# Reading a Minibinder's Interface with an HTH Domain Protein

An arginine stands out at this binding site, beside an isoleucine and two prolines where a loop enters a helix. It belongs to the target, an HTH cro/C1-type domain-containing protein from Gammaproteobacteria.

Target sequence: MPNNQHVKRVAKIIGTQVELAKRLGVKPATVNQWVTGVRRVPPIRAVQMEDITDGVVSRIDLCPNFPWQTLEKAG

Starting binder, 77 residues: SLTKQEALNKYMVELVLVFKKIAAARKKKGAPEKAINKAADEVNDAIETLENGDSAKEIKKLGKKFLKKFKKILAAQ

A model of the two together, with the target as the first chain:
């Protein structure tokens, strides 16, 4: 998987990857896995990252393969 | 019959919806953020498993199994 540059943008806004991990309640290794593309950003975490950046980094950019429009229509 | 992607989209949406209900129920009871994040991690792990599925049939089978699990958790709230 390609690097997820949008997670890097979130981390820069928050401060560091370690601080982002703390804010989300995940291990720093988890954030690194998203940044390197080893793991995809899950949709619930994409929502959280959009929220803590006040919408600057969107859930659509963070988790593009999730059907956000379908979720909004259902919910 | 659904394509692989259609099955994946259906069950991912259903899983996020049930997470939202579990999270709302736990927040109403005053559960700490840790309990909300634990539910988030469990649902996200299920979604990742679906994303790694090999076929629409496998994704449907796993999706139904995960939804049954989380709906039971919701009902126990």
């Amino acid at each position: 998987m390609p690097n997820n540059q949008h997670v890097k943008r979130v981390a820069k806004i928050i401060g560091t990857q370690v601080e982002l991990a703390k804010r989300l309640g995940v291990k720093p290794a988890t954030v690194n896995q998203w940044v390197t593309g080893v793991r995809r950003v899950p949709p619930i975490r994409a929502v959280q990252m959009e929220d803590i950046t006040d919408g600057v980094v969107s859930r659509i950019d963070l988790c593009p393969n999730f059907p956000w429009q379908t979720l909004e229509k259902a919910g | 019959s659904l394509t692989k992607q259609e099955a994946l989209n259906k069950y991912m949406v259903e899983l996020v919806l049930v997470f939202k209900k579990i999270a709302a129920a736990r927040k109403k009871k005053g559960a700490p953020e840790k309990a909300i994040n634990k539910a988030a991690d469990e649902v996200n792990d299920a979604i990742e498993t679906l994303e790694n599925g090999d076929s629409a049939k496998e994704i449907k089978k796993l999706g139904k199994k995960f939804l049954k699990k989380f709906k039971k958790i919701l009902a126990a709230q």

All structures and binding effects here are computed predictions, not measurements. Each mutant alters the binder and is compared with the parent, the best design so far.

## Phe47

Would a mutant with phenylalanine in place of Ile47 bind better than the parent? Probably not; it is predicted to fall short. In helix 2, Ile47 rests on target Pro43. The ring also reaches target Ile44, but binder Asn44 loses that contact, suggesting that the added bulk displaces a neighbor.

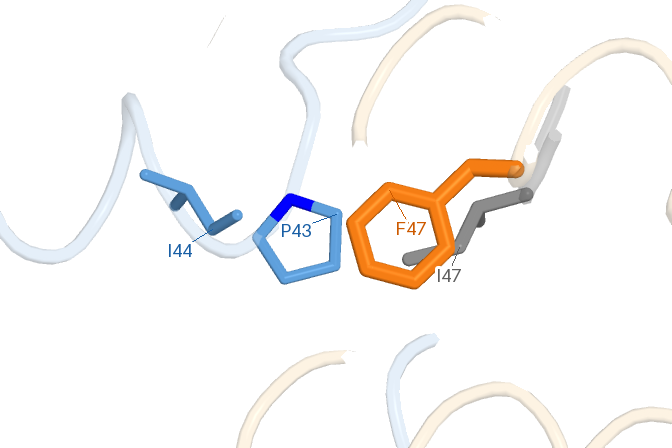
Phenylalanine in place of Ile47 near target Pro43 and Ile44, with the old side chain gray, the new orange and target residues blue. Dashes in these pictures mark polar contacts in a single prediction; some don't hold up in repeat predictions, and the text doesn't count them.

## Met17, Ile43 and Thr47

Does binding improve with methionine in place of Leu17, isoleucine in place of Val43 and threonine in place of Ile47? No, predicted binding declines. In helix 1, Met17 trades target Leu71 for Ala74. Binder Ile43 stays on target Ile44, while the smaller, polar Thr47 only grazes target Pro43. Either loss of hydrophobic packing could be responsible.

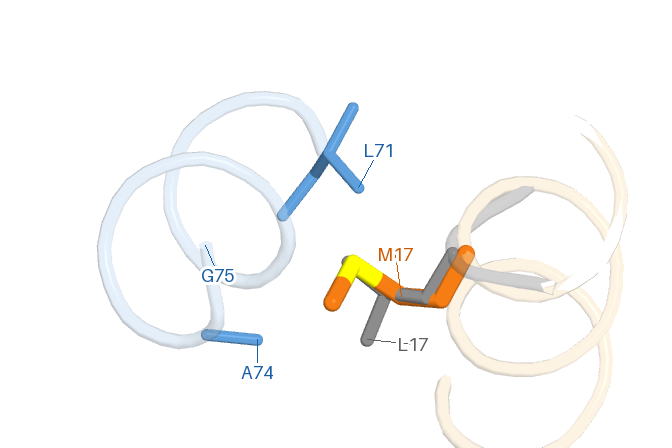
Methionine in place of Leu17, with target Leu71, Ala74 and Gly75.

## Gln37, Glu45 and Glu60

Is binding weaker or stronger with glutamine in place of Asn37, glutamate in place of Asp45 and glutamate in place of Lys60? Stronger, the prediction says, and this mutant becomes the parent. In helix 2, the longer Gln37 keeps the hydrogen bond to target Gln48, and binder Ala40 now meets target Ile44. Neither glutamate contacts the target steadily, and no single change can be credited.

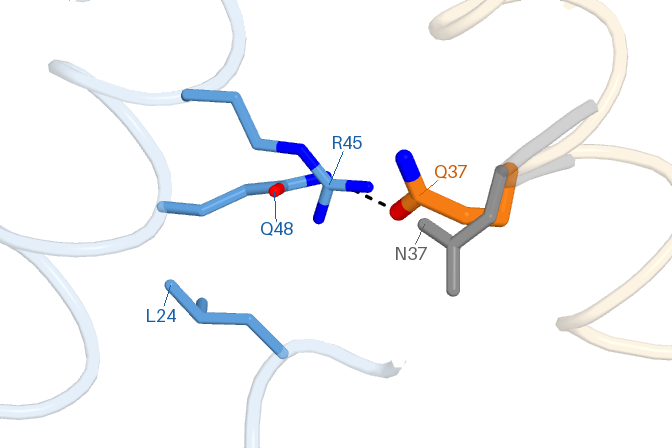
Glutamine in place of Asn37, with target Leu24, Arg45 and Gln48.

## Ser40, Glu41 and Leu48

Would serine in place of Ala40, glutamate in place of Asp41 and leucine in place of Glu48 strengthen the grip? No, the modelled grip is far weaker. Ser40 still meets target Ile44, but helix 2 loses its salt bridges from Asp41 to target Arg45 and from Glu48 to target Arg39. Gln37's hydrogen bond goes too. Glu41 keeps the charge, so side-chain length may matter there.

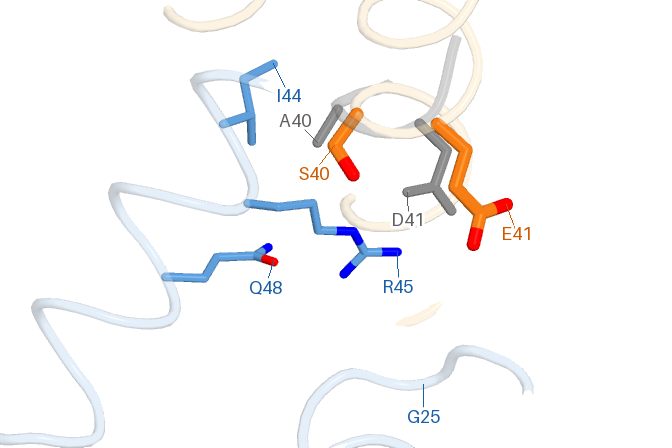
Serine in place of Ala40 and glutamate in place of Asp41, with target Gly25, Ile44, Arg45 and Gln48.

## Lys12, Phe16 and Lys37

Do lysine in place of Met12, phenylalanine in place of Val16 and lysine in place of Gln37 affect binding at all? Yes, they are predicted to weaken it. In helix 1, Lys12 stays on target Phe66 and adds a hydrogen bond to the target's Asn65 backbone. Phe16 spreads beyond target Phe66 and Leu71 to Pro43, Ile44, Val47 and Trp68. Lys37, however, forfeits the bond to target Gln48, which may outweigh those gains.

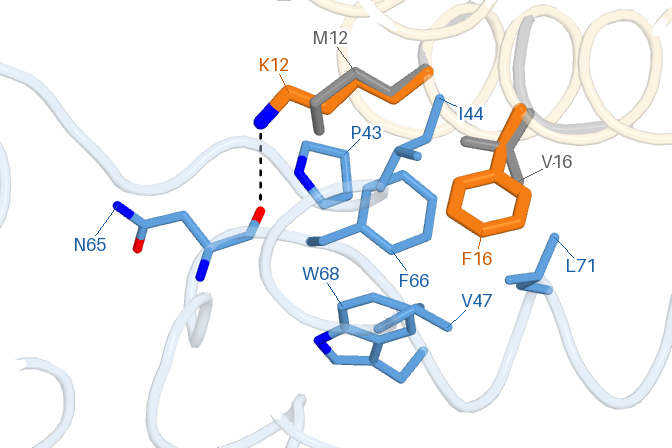
Phenylalanine in place of Val16 and lysine in place of Met12, with target Pro43, Ile44, Asn65, Phe66 and Leu71.

## Trp12, Leu13 and Tyr40

Does the binder hold more firmly with tryptophan in place of Met12, leucine in place of Val13 and tyrosine in place of Ala40? No, predicted binding is far weaker, and no reliable arrangement emerges. The original residues lie against target Phe66, Thr70, Leu71 and Ile44. All three replacements are larger, so crowding is plausible.

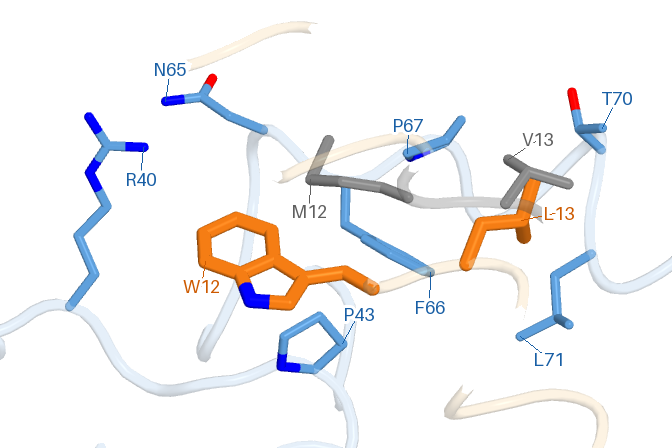
Leucine in place of Val13 and tryptophan in place of Met12, with target Phe66, Pro67, Thr70 and Leu71.

## Arg12

If built, would a mutant with arginine in place of Met12 outdo the parent? Probably not; they are computed to be about even, so the parent stays. Arginine keeps the packing on target Phe66 and hydrogen-bonds to the target's Asn65 backbone. Binder Val16 gains target Pro43 while Ala40 loses target Ile44, perhaps balancing out.

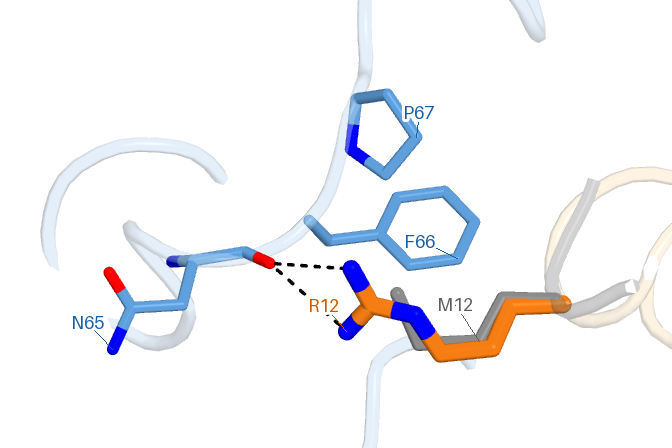
Arginine in place of Met12, with target Asn65, Phe66 and Pro67.

## Asp37, Met40 and Asp44

Is binding improved by aspartate in place of Gln37, methionine in place of Ala40 and aspartate in place of Asn44? No, predicted binding declines sharply. The binder shifts, Asp37 lacks the bond to target Gln48, and positions 40 and 44 both leave target Ile44. A new salt bridge from Asp44 to target Arg45 apparently cannot compensate.

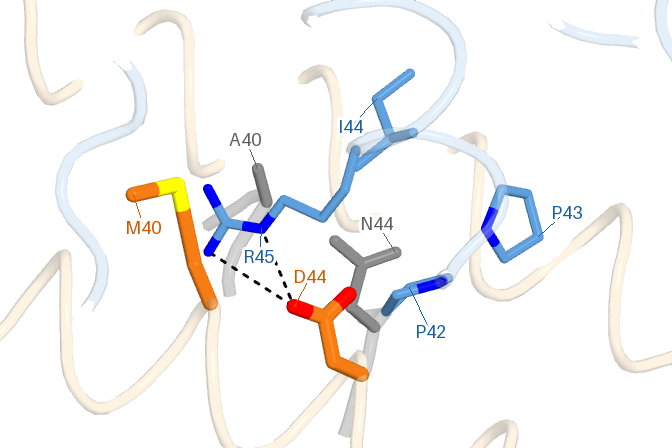
Aspartate in place of Asn44 and methionine in place of Ala40, with target Pro42, Pro43, Ile44 and Arg45.

## Ser40, Ser48 and Gln51

Would serine in place of Ala40, serine in place of Glu48 and glutamine in place of Glu51 make binding weaker or stronger? Weaker, by prediction. Ser40 only brushes target Ile44, and Ser48 cannot bridge to target Arg39, although Gln51 settles against target Arg40. Removing two acids near arginines may hurt, as may the looser packing.

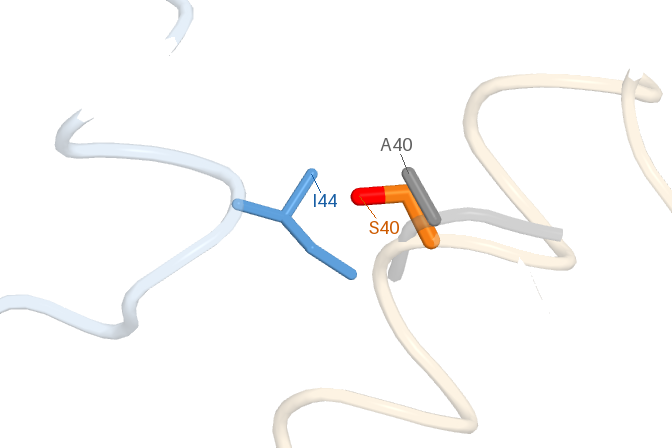
Serine in place of Ala40, with target Ile44.

## Asp44

Would aspartate in place of Asn44, by itself, strengthen the grip? Yes, the predicted grip tightens, and the change is kept. Still against target Pro42 and Ile44, the side chain now hydrogen-bonds to the target backbone at Ile44 and Arg45. A carboxylate suits the free amide groups at a helix's start, which may explain the gain. Binder Gln37 also adds contacts with target Leu24 and Arg45.

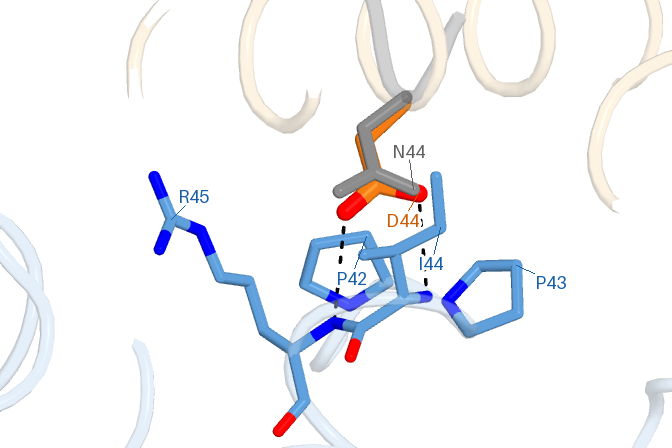
Aspartate in place of Asn44, with target Pro42, Pro43, Ile44 and Arg45.

## Ala48

Does alanine in place of Glu48 do anything to binding? Not really; it is computed to be neutral, and Glu48 stays. The salt bridge to target Arg39 vanishes, so it seems dispensable here. This hints that the earlier mutants lacking Glu48 suffered from their other changes.

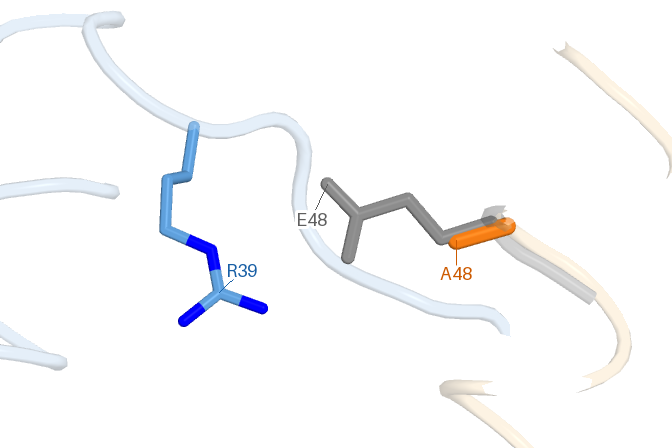
Alanine in place of Glu48, with target Arg39.

## Met13

Does methionine in place of Val13 strengthen the hold? No, the modelled hold is far weaker. Methionine keeps target Thr70 and Leu71 and adds Ala74, but over in helix 2, Asp44 loses both backbone hydrogen bonds. The longer side chain may disturb how the binder sits.

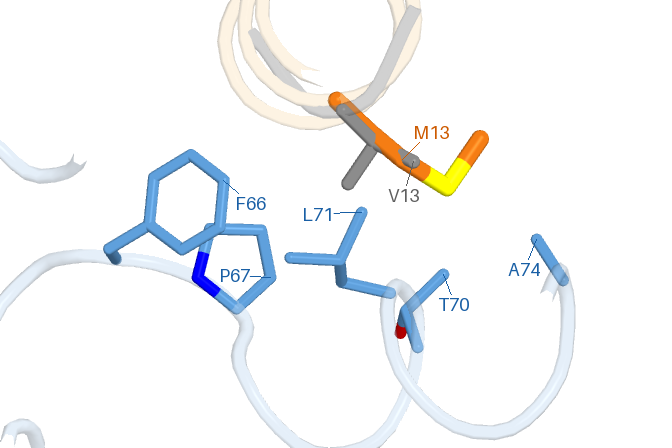
Methionine in place of Val13, with target Thr70, Leu71 and Ala74.

## Glu40

Would a mutant with glutamate in place of Ala40 beat the parent? Probably not; it is expected to bind less well. Where alanine makes only glancing contact, glutamate packs against target Ile44, bridges to Arg45 and hydrogen-bonds to Gln48. Yet binder Gln37 loses target Leu24 and its backbone bond to Arg45, and Met12 leaves target Pro67. The new contacts may come at the expense of better ones.

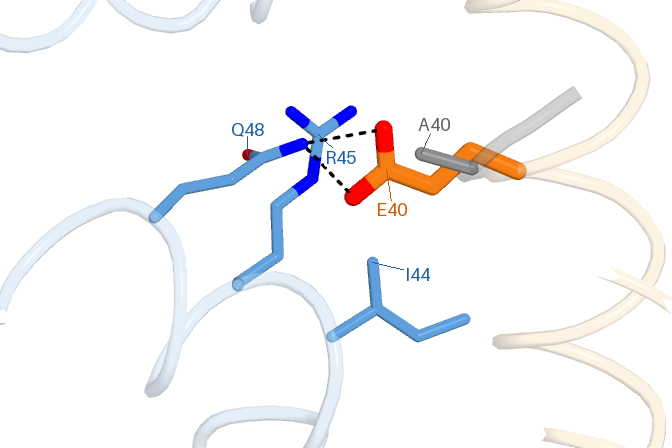
Glutamate in place of Ala40, with target Ile44, Arg45 and Gln48.

## Arg12 with Asp44 present

Against the current parent, does arginine in place of Met12 improve binding? Yes, predicted binding improves, and this mutant takes over. Arg12 gives up target Pro67, keeps Phe66 and bonds to the Asn65 backbone. Binder Asp44 exchanges its backbone bonds and its packing on target Ile44 for a salt bridge to Arg45. The same change was neutral beside Asn44, so its value appears to depend on the rest of the interface.

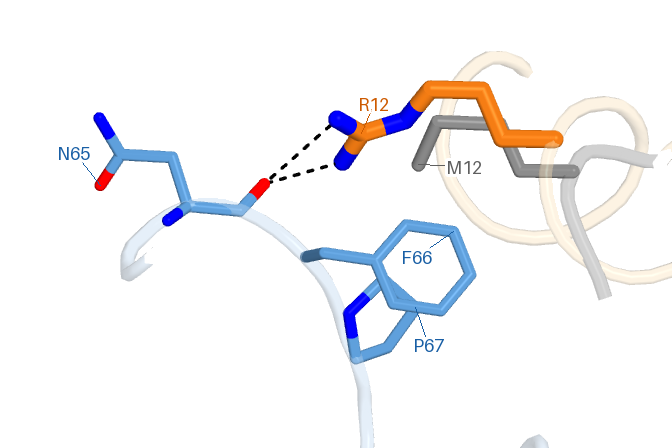
Arginine in place of Met12, with target Asn65, Phe66 and Pro67.

## Lys44

Would lysine in place of Asp44 bind more weakly or more strongly? Far more weakly, by prediction, with no dependable placement on the target. Aspartate lies against target Pro42 and pairs with Arg45. Lysine reverses the charge and probably repels that arginine.

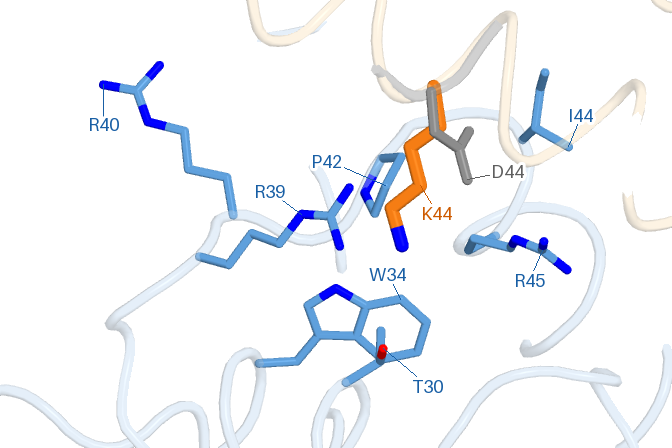
Lysine in place of Asp44, overlaid on the parent's pose, with target Arg39, Arg40, Pro42, Ile44 and Arg45.

## Phe12, His17 and Trp47

Would phenylalanine in place of Arg12, histidine in place of Leu17 and tryptophan in place of Ile47 tighten the grip? No, the predicted grip is much weaker, and the binder's position becomes uncertain. Phenylalanine's ring cannot form the hydrogen bond to target Asn65, histidine is a polar substitute against target Leu71, and tryptophan may crowd target Pro43. Their effects cannot be separated.

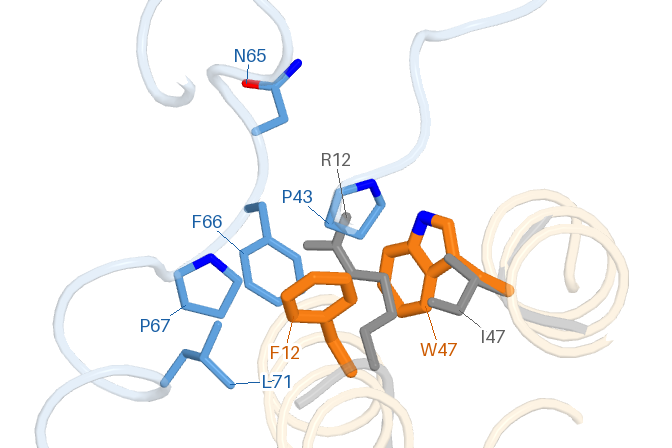
Phenylalanine in place of Arg12 and tryptophan in place of Ile47, overlaid on the parent's pose, with target Pro43, Asn65, Phe66, Pro67 and Leu71.

## What the target wants

The best design carries Arg12, Gln37, Asp44, Glu45 and Glu60. It is predicted to bind far better than the starting binder, with a confidently modelled interface.

Final sequence: SLTKQEALNKYRVELVLVFKKIAAARKKKGAPEKAIQKAADEVDEAIETLENGDSAKEIEKLGKKFLKKFKKILAAQ

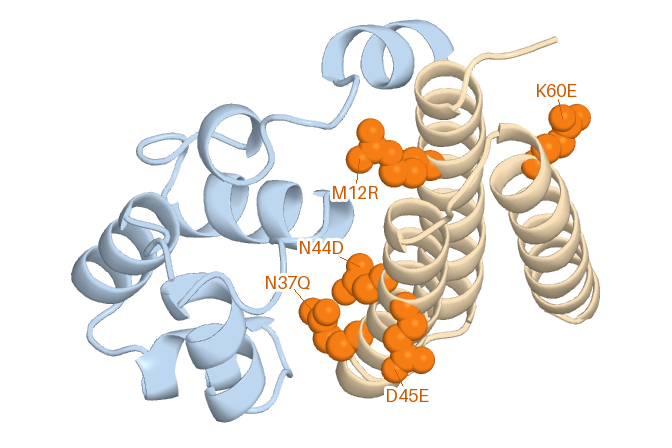
The final complex, with the target pale blue, the binder pale orange and the changed side chains as orange spheres.

The predictions favor modest aliphatic side chains at binder positions 13, 16, 17, 43 and 47, covering target Pro43, Ile44, Phe66, Thr70 and Leu71, with Phe19 also on Ile44. Around target Arg45 they favor aspartates at binder positions 41 and 44, a small alanine at 40, and a glutamine at 37 that bonds to target Gln48. With Asp44 present, they prefer arginine at 12, reaching the target's Asn65 backbone. The bridge from Glu48 to target Arg39 looks optional.

They argue against lysine at binder position 44, glutamate at 40 and added bulk at 13 or 47, even when a larger side chain touches more of the target.